Mutating a minibinder against an EthD domain-containing protein

Target, an EthD domain-containing protein: MIKLTFCLHRRPELSREAFQDYWRNTHAPLVRSVAETLRIRRYVQVHSLADEVGMGMAASRGSPGPYDGVAELWFDSIESILENGRRPEAREAAALLLEDERRFIDLARSPIWLGEEHVVI

Starting minibinder: MSEEEEGVEIFREFLGDNEAILKEAKKGVKEIVKIVKKLVPENPERSVSLVAFLVSQFAAQARLDRLESGSVDVSAFKAALKQFVKNLKKILLQ

Computed backbone of the complex, before any changes:
């Protein structure tokens, strides 16, 4: 399986709370509605916490600060992702997600990539 | 359908039948095909799929940019497409 990792910074006009609310309550249902069309096998949202423990870990490492969240999506293969570009309904579904992403995500600051998981534990 | 033909049809799907836009789209698709042939020179099936994928990624953004601006701007589209091709070369080719 291939995992898409999307590390999110919110648009500058949004509070973190507003970003998390939109992501969970508006964007997630949209992803669910197109998951079959895009052949998304699993979708997980990791919502960042503002806790002293995480902040201490970051300070110890000199980290540049956390993302507002991380979206994780699983596909069968890179070929499955490429084949979405060959189907008009999949192209439209992807465009619908992109349109919604622009409403709450600062796309230029939000890294996105494909990876292979290596399970250690 | 050829890589070029499919790519232009994807632009038409997202942006409609504006003759000036599609003329520029065709030029951009030709550049994308050149890049993809360097990446996957001996795999025509993957080449077609990769062209379609890359074009769809850009065409979706171009449609949204038009909707947000409220107007058709051929010069802006041409500039954005040239920049996308430049970014592809930088990221995908050394």
């Amino acid at each position: 399986m291939i995992k898409l990792t999307f590390c999110l910074h919110r648009r500058p006009e949004l509070s973190r709370e507003a970003f998390q609310d939109y992501w969970r309550n508006t964007h997630a249902p949209l992803v669910r509605s197109v998951a079959e069309t895009l052949r998304i096998r699993r979708y997980v949202q990791v919502h960042s916490l503002a806790d002293e423990v995480g902040m201490g870990m970051a300070a110890s490492r000199g980290s540049p600060g956390p993302y507002d969240g991380v979206a994780e999506l699983w596909f069968d293969s890179i070929e499955s992702i490429l084949e979405n570009g060959r189907r008009p309904e999949a192209r439209e579904a992807a465009a619908l997600l992109l349109e919604d992403e622009r409403r709450f995500i600062d796309l230029a600051r939000s890294p996105i990539w494909l990876g292979e998981e290596h399970v250690v534990i | 359908m050829s890589e070029e033909e499919e790519g232009v049809e994807i632009f038409r799907e997202f942006l409609g039948d504006n003759e000036a836009i599609l003329k520029e789209a065709k030029k951009g698709v030709k550049e994308i095909v050149k890049i993809v042939k360097k990446l996957v020179p001996e795999n025509p099936e993957r080449s077609v799929s990769l062209v379609a994928f890359l074009v769809s990624q850009f065409a979706a953004q171009a449609r949204l940019d038009r909707l947000e601006s409220g107007s058709v701007d051929v010069s802006a589209f041409k500039a954005a497409l040239k920049q996308f091709v430049k970014n592809l070369k930088k990221i995908l080719l050394q």

All structures and outcomes here came from computer prediction, and none was measured in a lab.

1. The first round applied S49N, A52V and L67E to the starting binder. The variant was predicted to come out ahead and became the incumbent, carrying all three mutations forward. On helix 3, N49 kept serine's hydrogen bond and packing with target R86, while the larger V52 rested against target G85 and R86, which alanine had only grazed. E67 brought a negative charge near target E99, normally a liability. Closer packing may have helped, but no mutation could be credited individually.

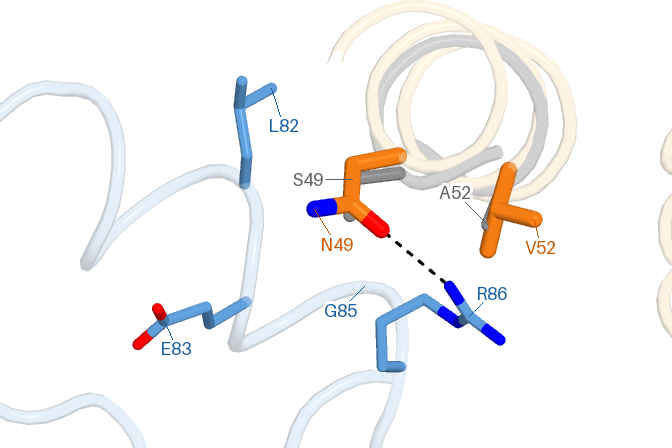
S49N and A52V beside target L82, E83, G85 and R86, with old side chains in gray, new ones in orange and target residues in blue. Only one of the repeated predictions is pictured each time, with dashes for its possible hydrogen bonds; the text follows the consensus of the predictions, so the two can differ.

2. With P44S, N49S, V52A and V72D, predicted affinity seemed about the same as that of the incumbent, which stayed. Binder positions 44 and 72 lay outside the interface. S49 still hydrogen-bonded to target R86, and A52 largely withdrew from target G85 and R86. Binder E45 and V48 picked up contacts with that arginine, perhaps compensating, while R46 left target L82. Since undoing S49N and A52V cost nothing evident, packing at position 52 became a doubtful explanation for round 1.

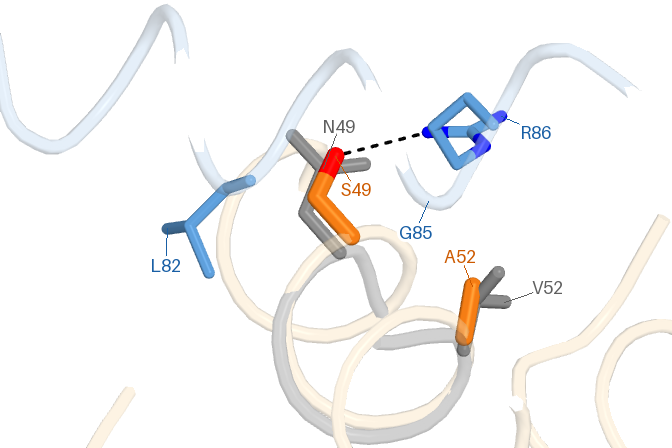
N49S and V52A beside target L82, G85 and R86.

3. The effect of I10D, E13W, F14N and A60L on modelled binding was severely detrimental, and the variant could not be placed reliably on the target. In the incumbent, I10 and F14 on helix 1 lay against target R91, E13 formed a salt bridge with it, and F14 and A60 met target A95. Turning the hydrophobic pair polar, removing the bridge or crowding position 60 could each have disrupted this patch.

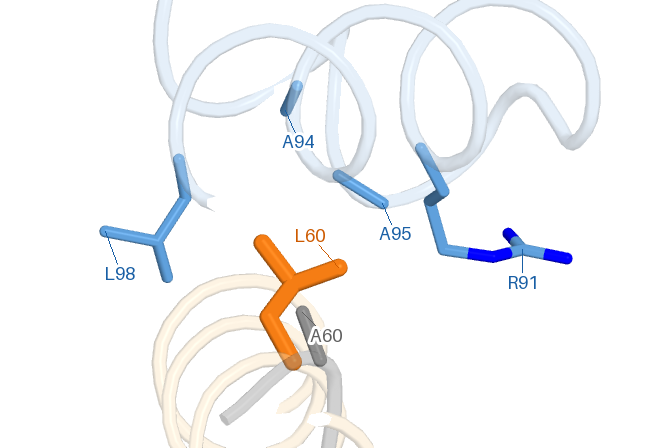
A60L beside target R91, A94, A95 and L98.

4. The I35A, K38E and V40G variant was predicted to bind about as well as the incumbent and was not kept. These positions, in helix 2 and the following loop, had no lasting contact with the target before or after, which fitted the neutral result. Binder R46 again lost its packing against target L82 without apparent cost.

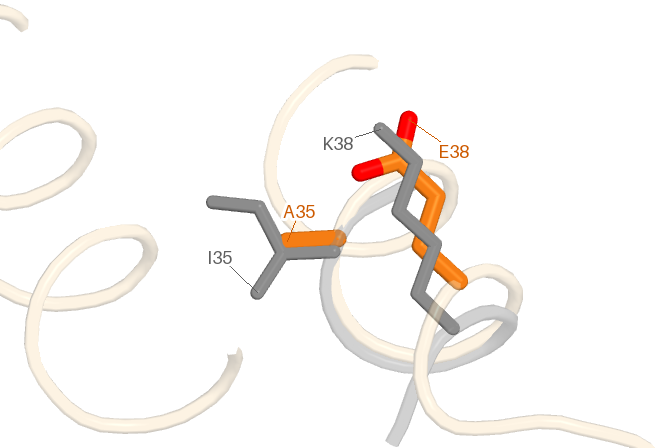
I35A and K38E, with no target residue near enough to draw.

5. K26R, N43D, V48M and N49S gave a variant expected to finish level with the incumbent, which remained in place. Binder positions 26 and 43 stayed clear of the target. M48 leaned on target R86, which valine had scarcely reached, and S49 kept the hydrogen bond there but not the packing. Binder E45 gained a salt bridge and a backbone hydrogen bond to the same arginine as E6 lost its bridge, and R46 left target L82. Target R86 appeared to accept several arrangements of partners.

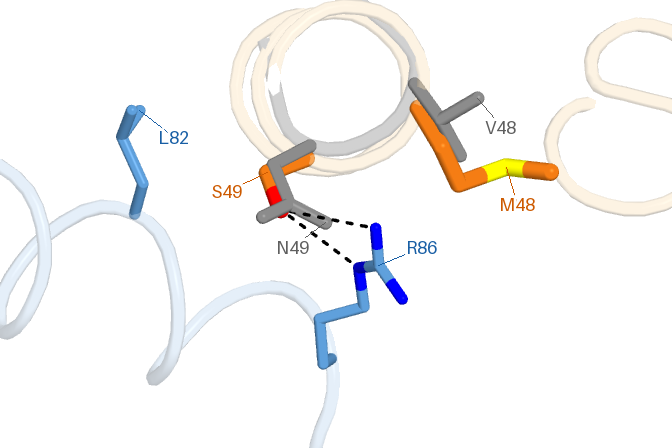
N49S and V48M beside target L82 and R86.

6. For I10L, L50K, R63Y and E68D, computed affinity was far lower than the incumbent's, and no dependable binding geometry emerged. Binder R63 had bridged to target E92, and E68 to target R102; tyrosine lacks the charge, and aspartate has less reach. L50K put a charge at the edge of hydrophobic target L82, while I10L reshaped a side chain that had rested on target R91. Any of these might have contributed.

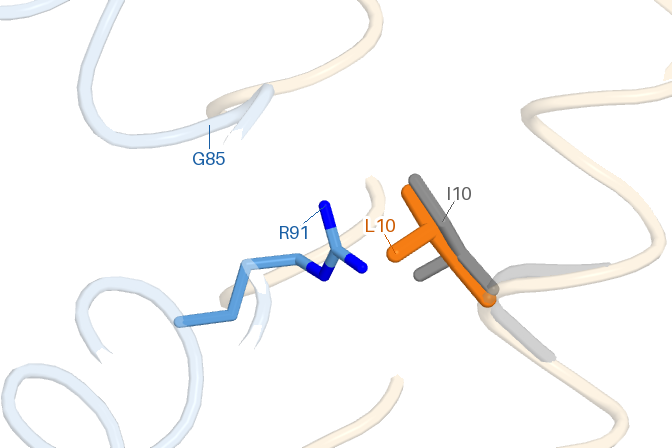
I10L beside target G85 and R91, with the variant laid onto the earlier design's pose.

7. R46Y, N49V, S56W and D65W, all on helix 3, had a strongly detrimental effect on predicted binding. Where serine had met only target R91, W56 spread over target N84, G85, R91 and A94 and hydrogen-bonded to the R91 backbone. However, Y46 lost the salt bridge to target E79, V49 the hydrogen bond to target R86, and W65 the bridge to target R102. Binder Q61 also released target L98 and R102. The added packing apparently could not replace those polar pairings.

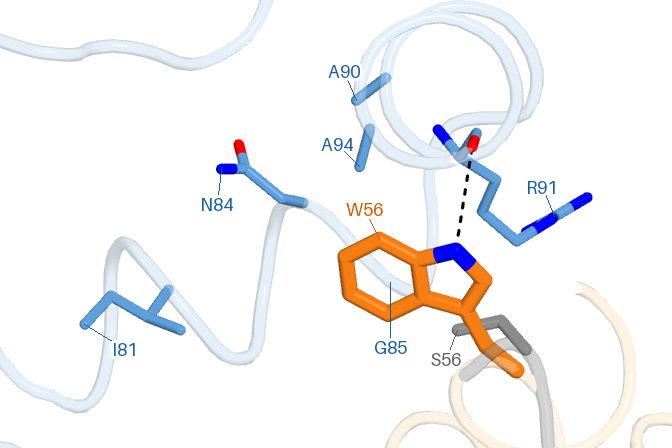
S56W among target I81, N84, G85, A90, R91 and A94.

8. The M1K, E4F, E19P and R66F variant was predicted to bind better and became the incumbent, adding these mutations to those of round 1. They lay at the amino terminus and in helices 1, 2 and 3, respectively, and none engaged the target steadily before or after. At the interface, binder S56 eased away from target R91. The contacts did not explain the gain.

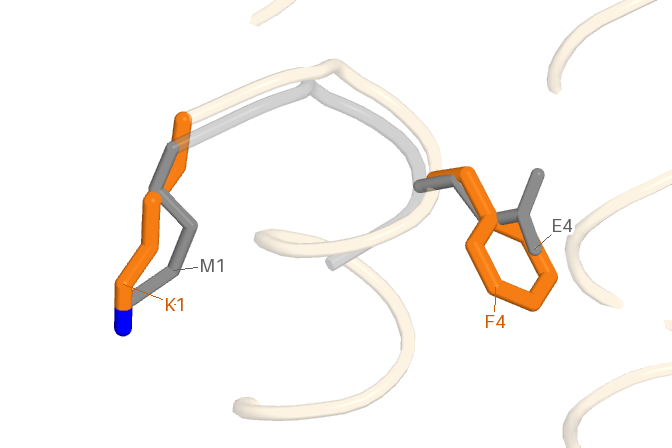
M1K and E4F, with no target residue close enough to appear.

9. F4E, P44S, V52A and N87D were expected to leave binding level with that of the new incumbent, and were not carried forward. Of these binder positions, only 52 touched the target, and alanine there gave up most of valine's contact with target G85 and R86. Binder S56 settled back against target R91. As in round 2, valine looked dispensable, and F4 did not seem essential to the gain in round 8.

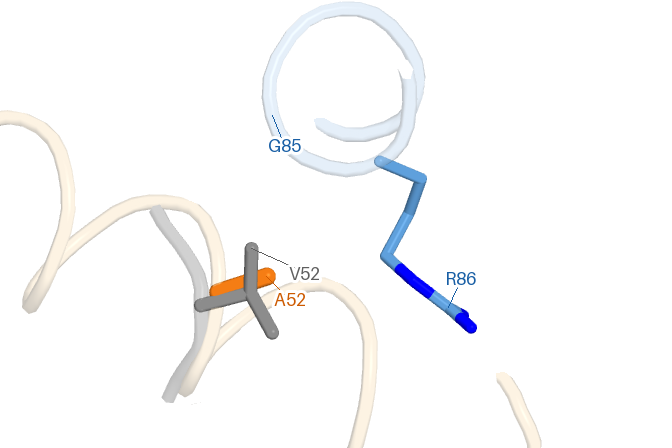
V52A beside target G85 and R86.

10. With E6Y, E13I and R46E, predicted affinity fell far below the incumbent's, and the binder's placement became uncertain. Each mutation removed a salt-bridge partner: binder E6 had paired with target R86, E13 with target R91, and R46 with target E79. The charge reversal at position 46 could also have turned attraction into repulsion. The result suggested that complementary charges helped hold the binder in place, without showing which mattered most.

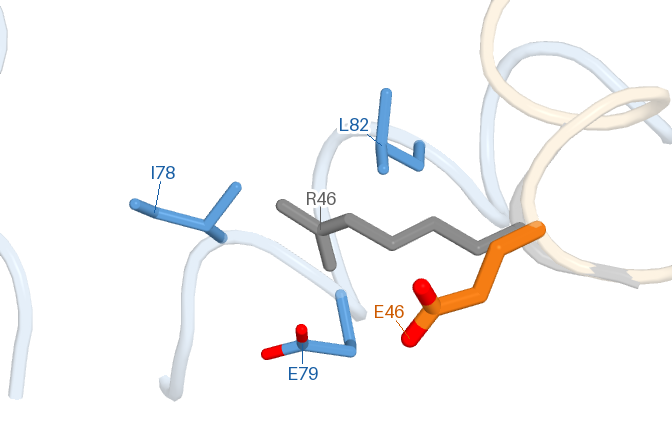
R46E beside target I78, E79 and L82, with the variant laid onto the earlier design's pose.

11. The computed effect of F14A, L50F, A60G and R63M on binding was heavily unfavorable. A14 no longer reached target R91 or A95, and G60 only brushed them. M63 touched target E92 but could not keep the salt bridge, and F50 remained as marginal to target L82 as leucine had been. The binder shifted, bringing N49 from target R86 to L82 and S56 onto target G85 and R91, while L64 left target L98. Hollowing out the surface facing target A95 plausibly helped unseat it.

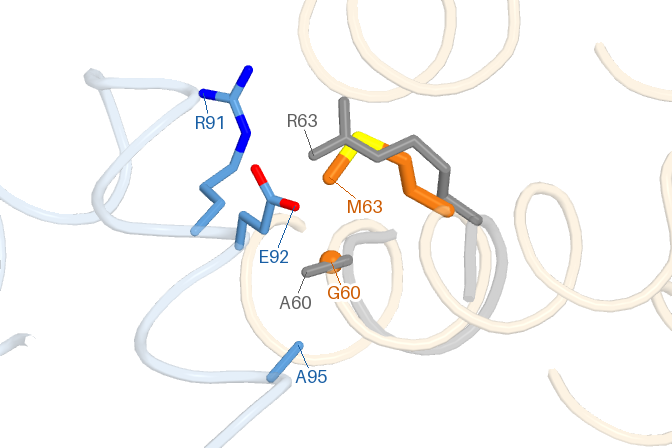
R63M and A60G beside target R91, E92 and A95, with the old binder laid onto the new pose.

12. The E13D, F53N and D65W variant was predicted to bind far worse, with no trustworthy arrangement of the complex. Binder F53 had covered target I81 and L82, a hydrophobic patch poorly suited to a small, polar asparagine. E13D shortened the side chain that had bridged to target R91, and D65W removed a charge paired with target R102. The harm could have come from any of these sites.

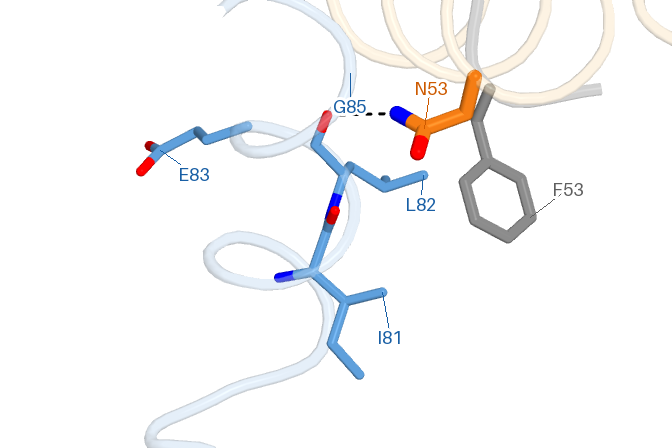
F53N beside target I81, L82, E83 and G85.

13. R46W, L50V and Q61L produced a variant expected to come out behind the incumbent. W46 lay across target I78, E79 and L82, and V50 met target L82 more fully than leucine had, but the salt bridge to target E79 was gone. L61 still rested on target L98 while losing glutamine's hydrogen bonds to target R102. Binder V52 and L64 also shed some packing, although R63 gained a bridge to target E99. Hydrophobic contact again seemed a poor substitute for polar pairing.

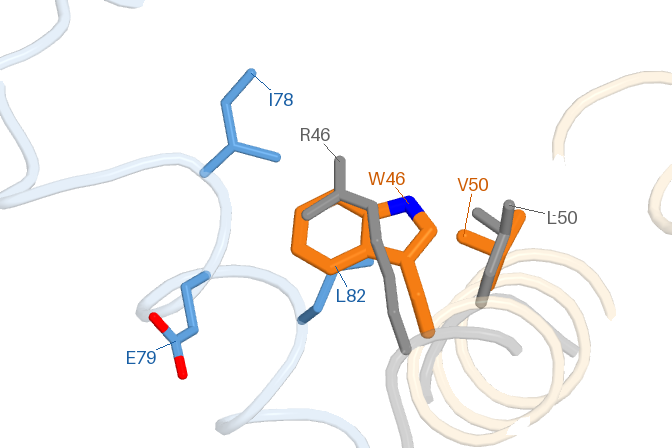
R46W and L50V beside target I78, E79 and L82.

14. For V52T, S56Q and L64Q, modelled affinity appeared lower than the incumbent's. Q56 reached target R91 better than serine had, but T52 only skimmed target G85 and R86. Q64 kept contact with target E99 and R102 while losing target L98, a natural partner for leucine. Elsewhere, binder R63 bridged to target E99 and R46 left target L82. Because looser contact at position 52 had been tolerated before, the glutamines were the likelier causes, though neither was tested alone.

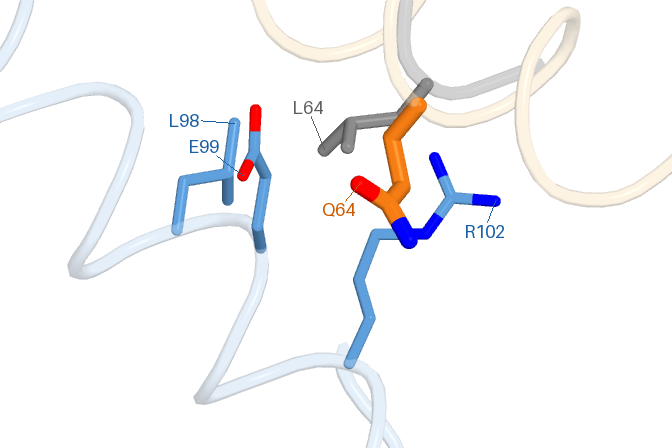
L64Q beside target L98, E99 and R102.

15. The effect of N49E, L64H and D65W on predicted binding was sharply detrimental. Despite its complementary charge, E49 hardly engaged target R86 and lost asparagine's hydrogen bond. H64 retained only target E99, giving up L98 and R102, and W65 forfeited the salt bridge to target R102. Binder Q61 also lost its packing on target L98 and its backbone hydrogen bond with target R102. Loosening this end of helix 3 probably accounted for part of the drop.

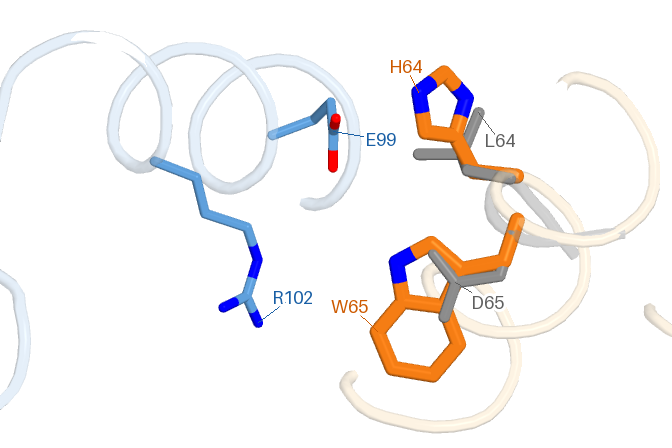
L64H and D65W beside target E99 and R102, with the old binder laid onto the new pose.

16. The N49W, F53W, S56Y and Q61I variant was computed to bind much worse than the incumbent. The rings did find surface: W49 met target L82, E83 and R86, W53 kept target I81 and L82, and Y56 reached target G85, R91 and A94. Yet the hydrogen bonds from position 49 to target R86 and from position 61 to target R102 vanished. Binder V52 also came off target R86, and L64 off target L98, possibly because the added bulk disturbed the seating of helix 3.

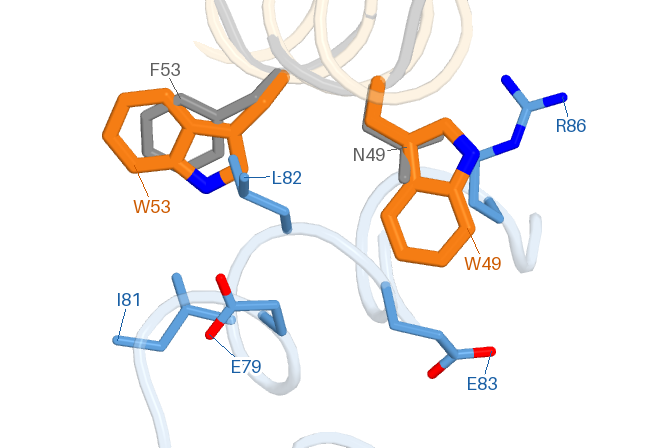
F53W and N49W among target E79, I81, L82, E83 and R86.

17. With R46Y, L50D and E68F, the binder was expected to finish far behind the incumbent, and its position on the target was unresolved. The aromatic residues removed charges at opposite ends of helix 3, where R46 had bridged to target E79 and E68 to target R102. L50D placed an acid at a position bordering target L82, where shielding a charge from water would probably be costly.

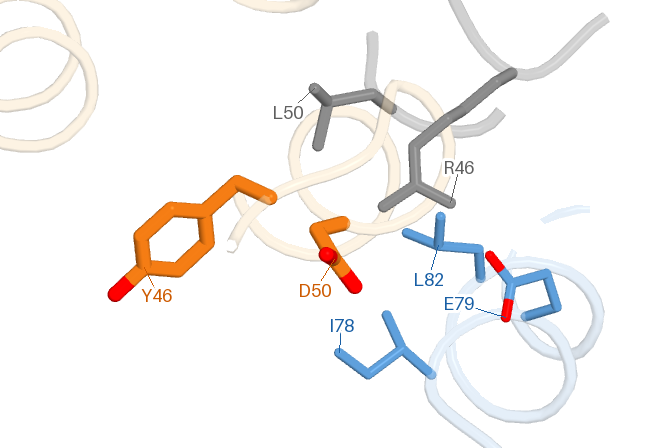
R46Y and L50D beside target I78, E79 and L82, with the variant laid onto the earlier design's pose.

18. The I10H, E13Q and V52D variant's predicted affinity was much lower, and no convincing docked structure resulted. Binder I10 and E13 had offered target R91 a nonpolar surface and an opposite charge, which histidine and neutral glutamine were unlikely to reproduce. V52D introduced a charge where valine had lain against target G85 and R86. Any attraction to that arginine was evidently too little to rescue the combination.

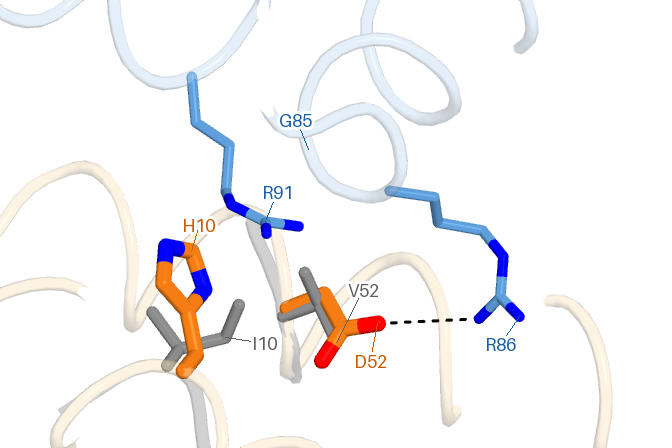
V52D and I10H beside target G85, R86 and R91.

19. The effect of A20E, I35V and L93K on modelled binding was neutral, so the incumbent stood. Binder positions 20 and 35 in helix 2 and position 93 near the chain's end made no persistent contact with the target in either form. Binder S56 regained its packing on target R91 with no evident benefit.

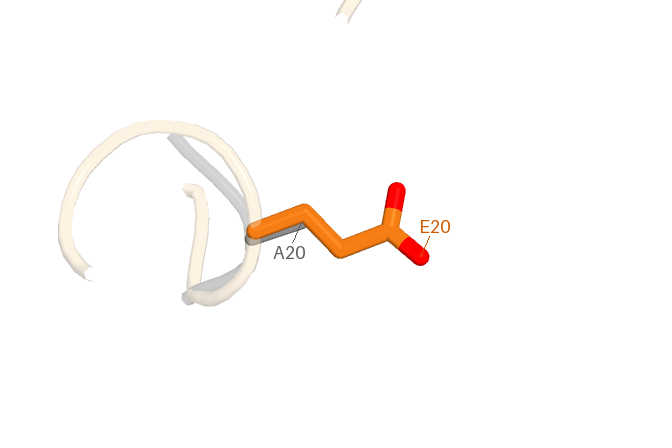
A20E, with no target residue within drawing range.

The best design overall came from round 8. It carried M1K, E4F, E19P, S49N, A52V, R66F and L67E, had a confidently modelled interface, and was predicted to bind better than the starting design.

Final sequence: KSEFEEGVEIFREFLGDNPAILKEAKKGVKEIVKIVKKLVPENPERSVNLVVFLVSQFAAQARLDFEESGSVDVSAFKAALKQFVKNLKKILLQ

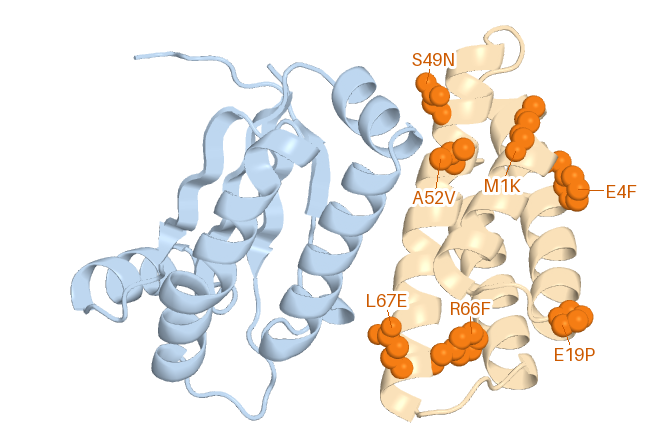
The whole final complex, with the target in pale blue, the binder in pale orange and side chains that differ from the start as orange spheres.

Taken together, the predictions favored a binder that met this helical site with a hydrophobic strip bordered by matching charges. Helix 3 supplied most of the strip: aromatic F53 on target I81 and L82, small A60 on target A95, and aliphatic L64 on target L98, E99 and R102. Helix 1 added I10 and F14 against target R91. Around these, the favored designs had acids facing the target's arginines (binder E6 to R86, E13 to R91, and D65 and E68 to R102) and arginines facing its acids (binder R46 to E79 and R63 to E92). They also kept hydrogen-bonding side chains, with glutamine at 61 for target R102 and asparagine or serine at 49 for target R86. Position 52 accepted valine or alanine.

The predictions disfavored combinations that traded salt bridges or hydrogen bonds for hydrophobic bulk, made the strip polar, charged position 50, enlarged position 56, or altered binder I10, E13 or F14. Mutations away from the interface were tolerated and in one round helped, for reasons the contacts did not reveal. Because every round changed several residues, these preferences were inferences from combinations, and the pattern they supported best was to preserve the polar pairings and the close hydrophobic fit together.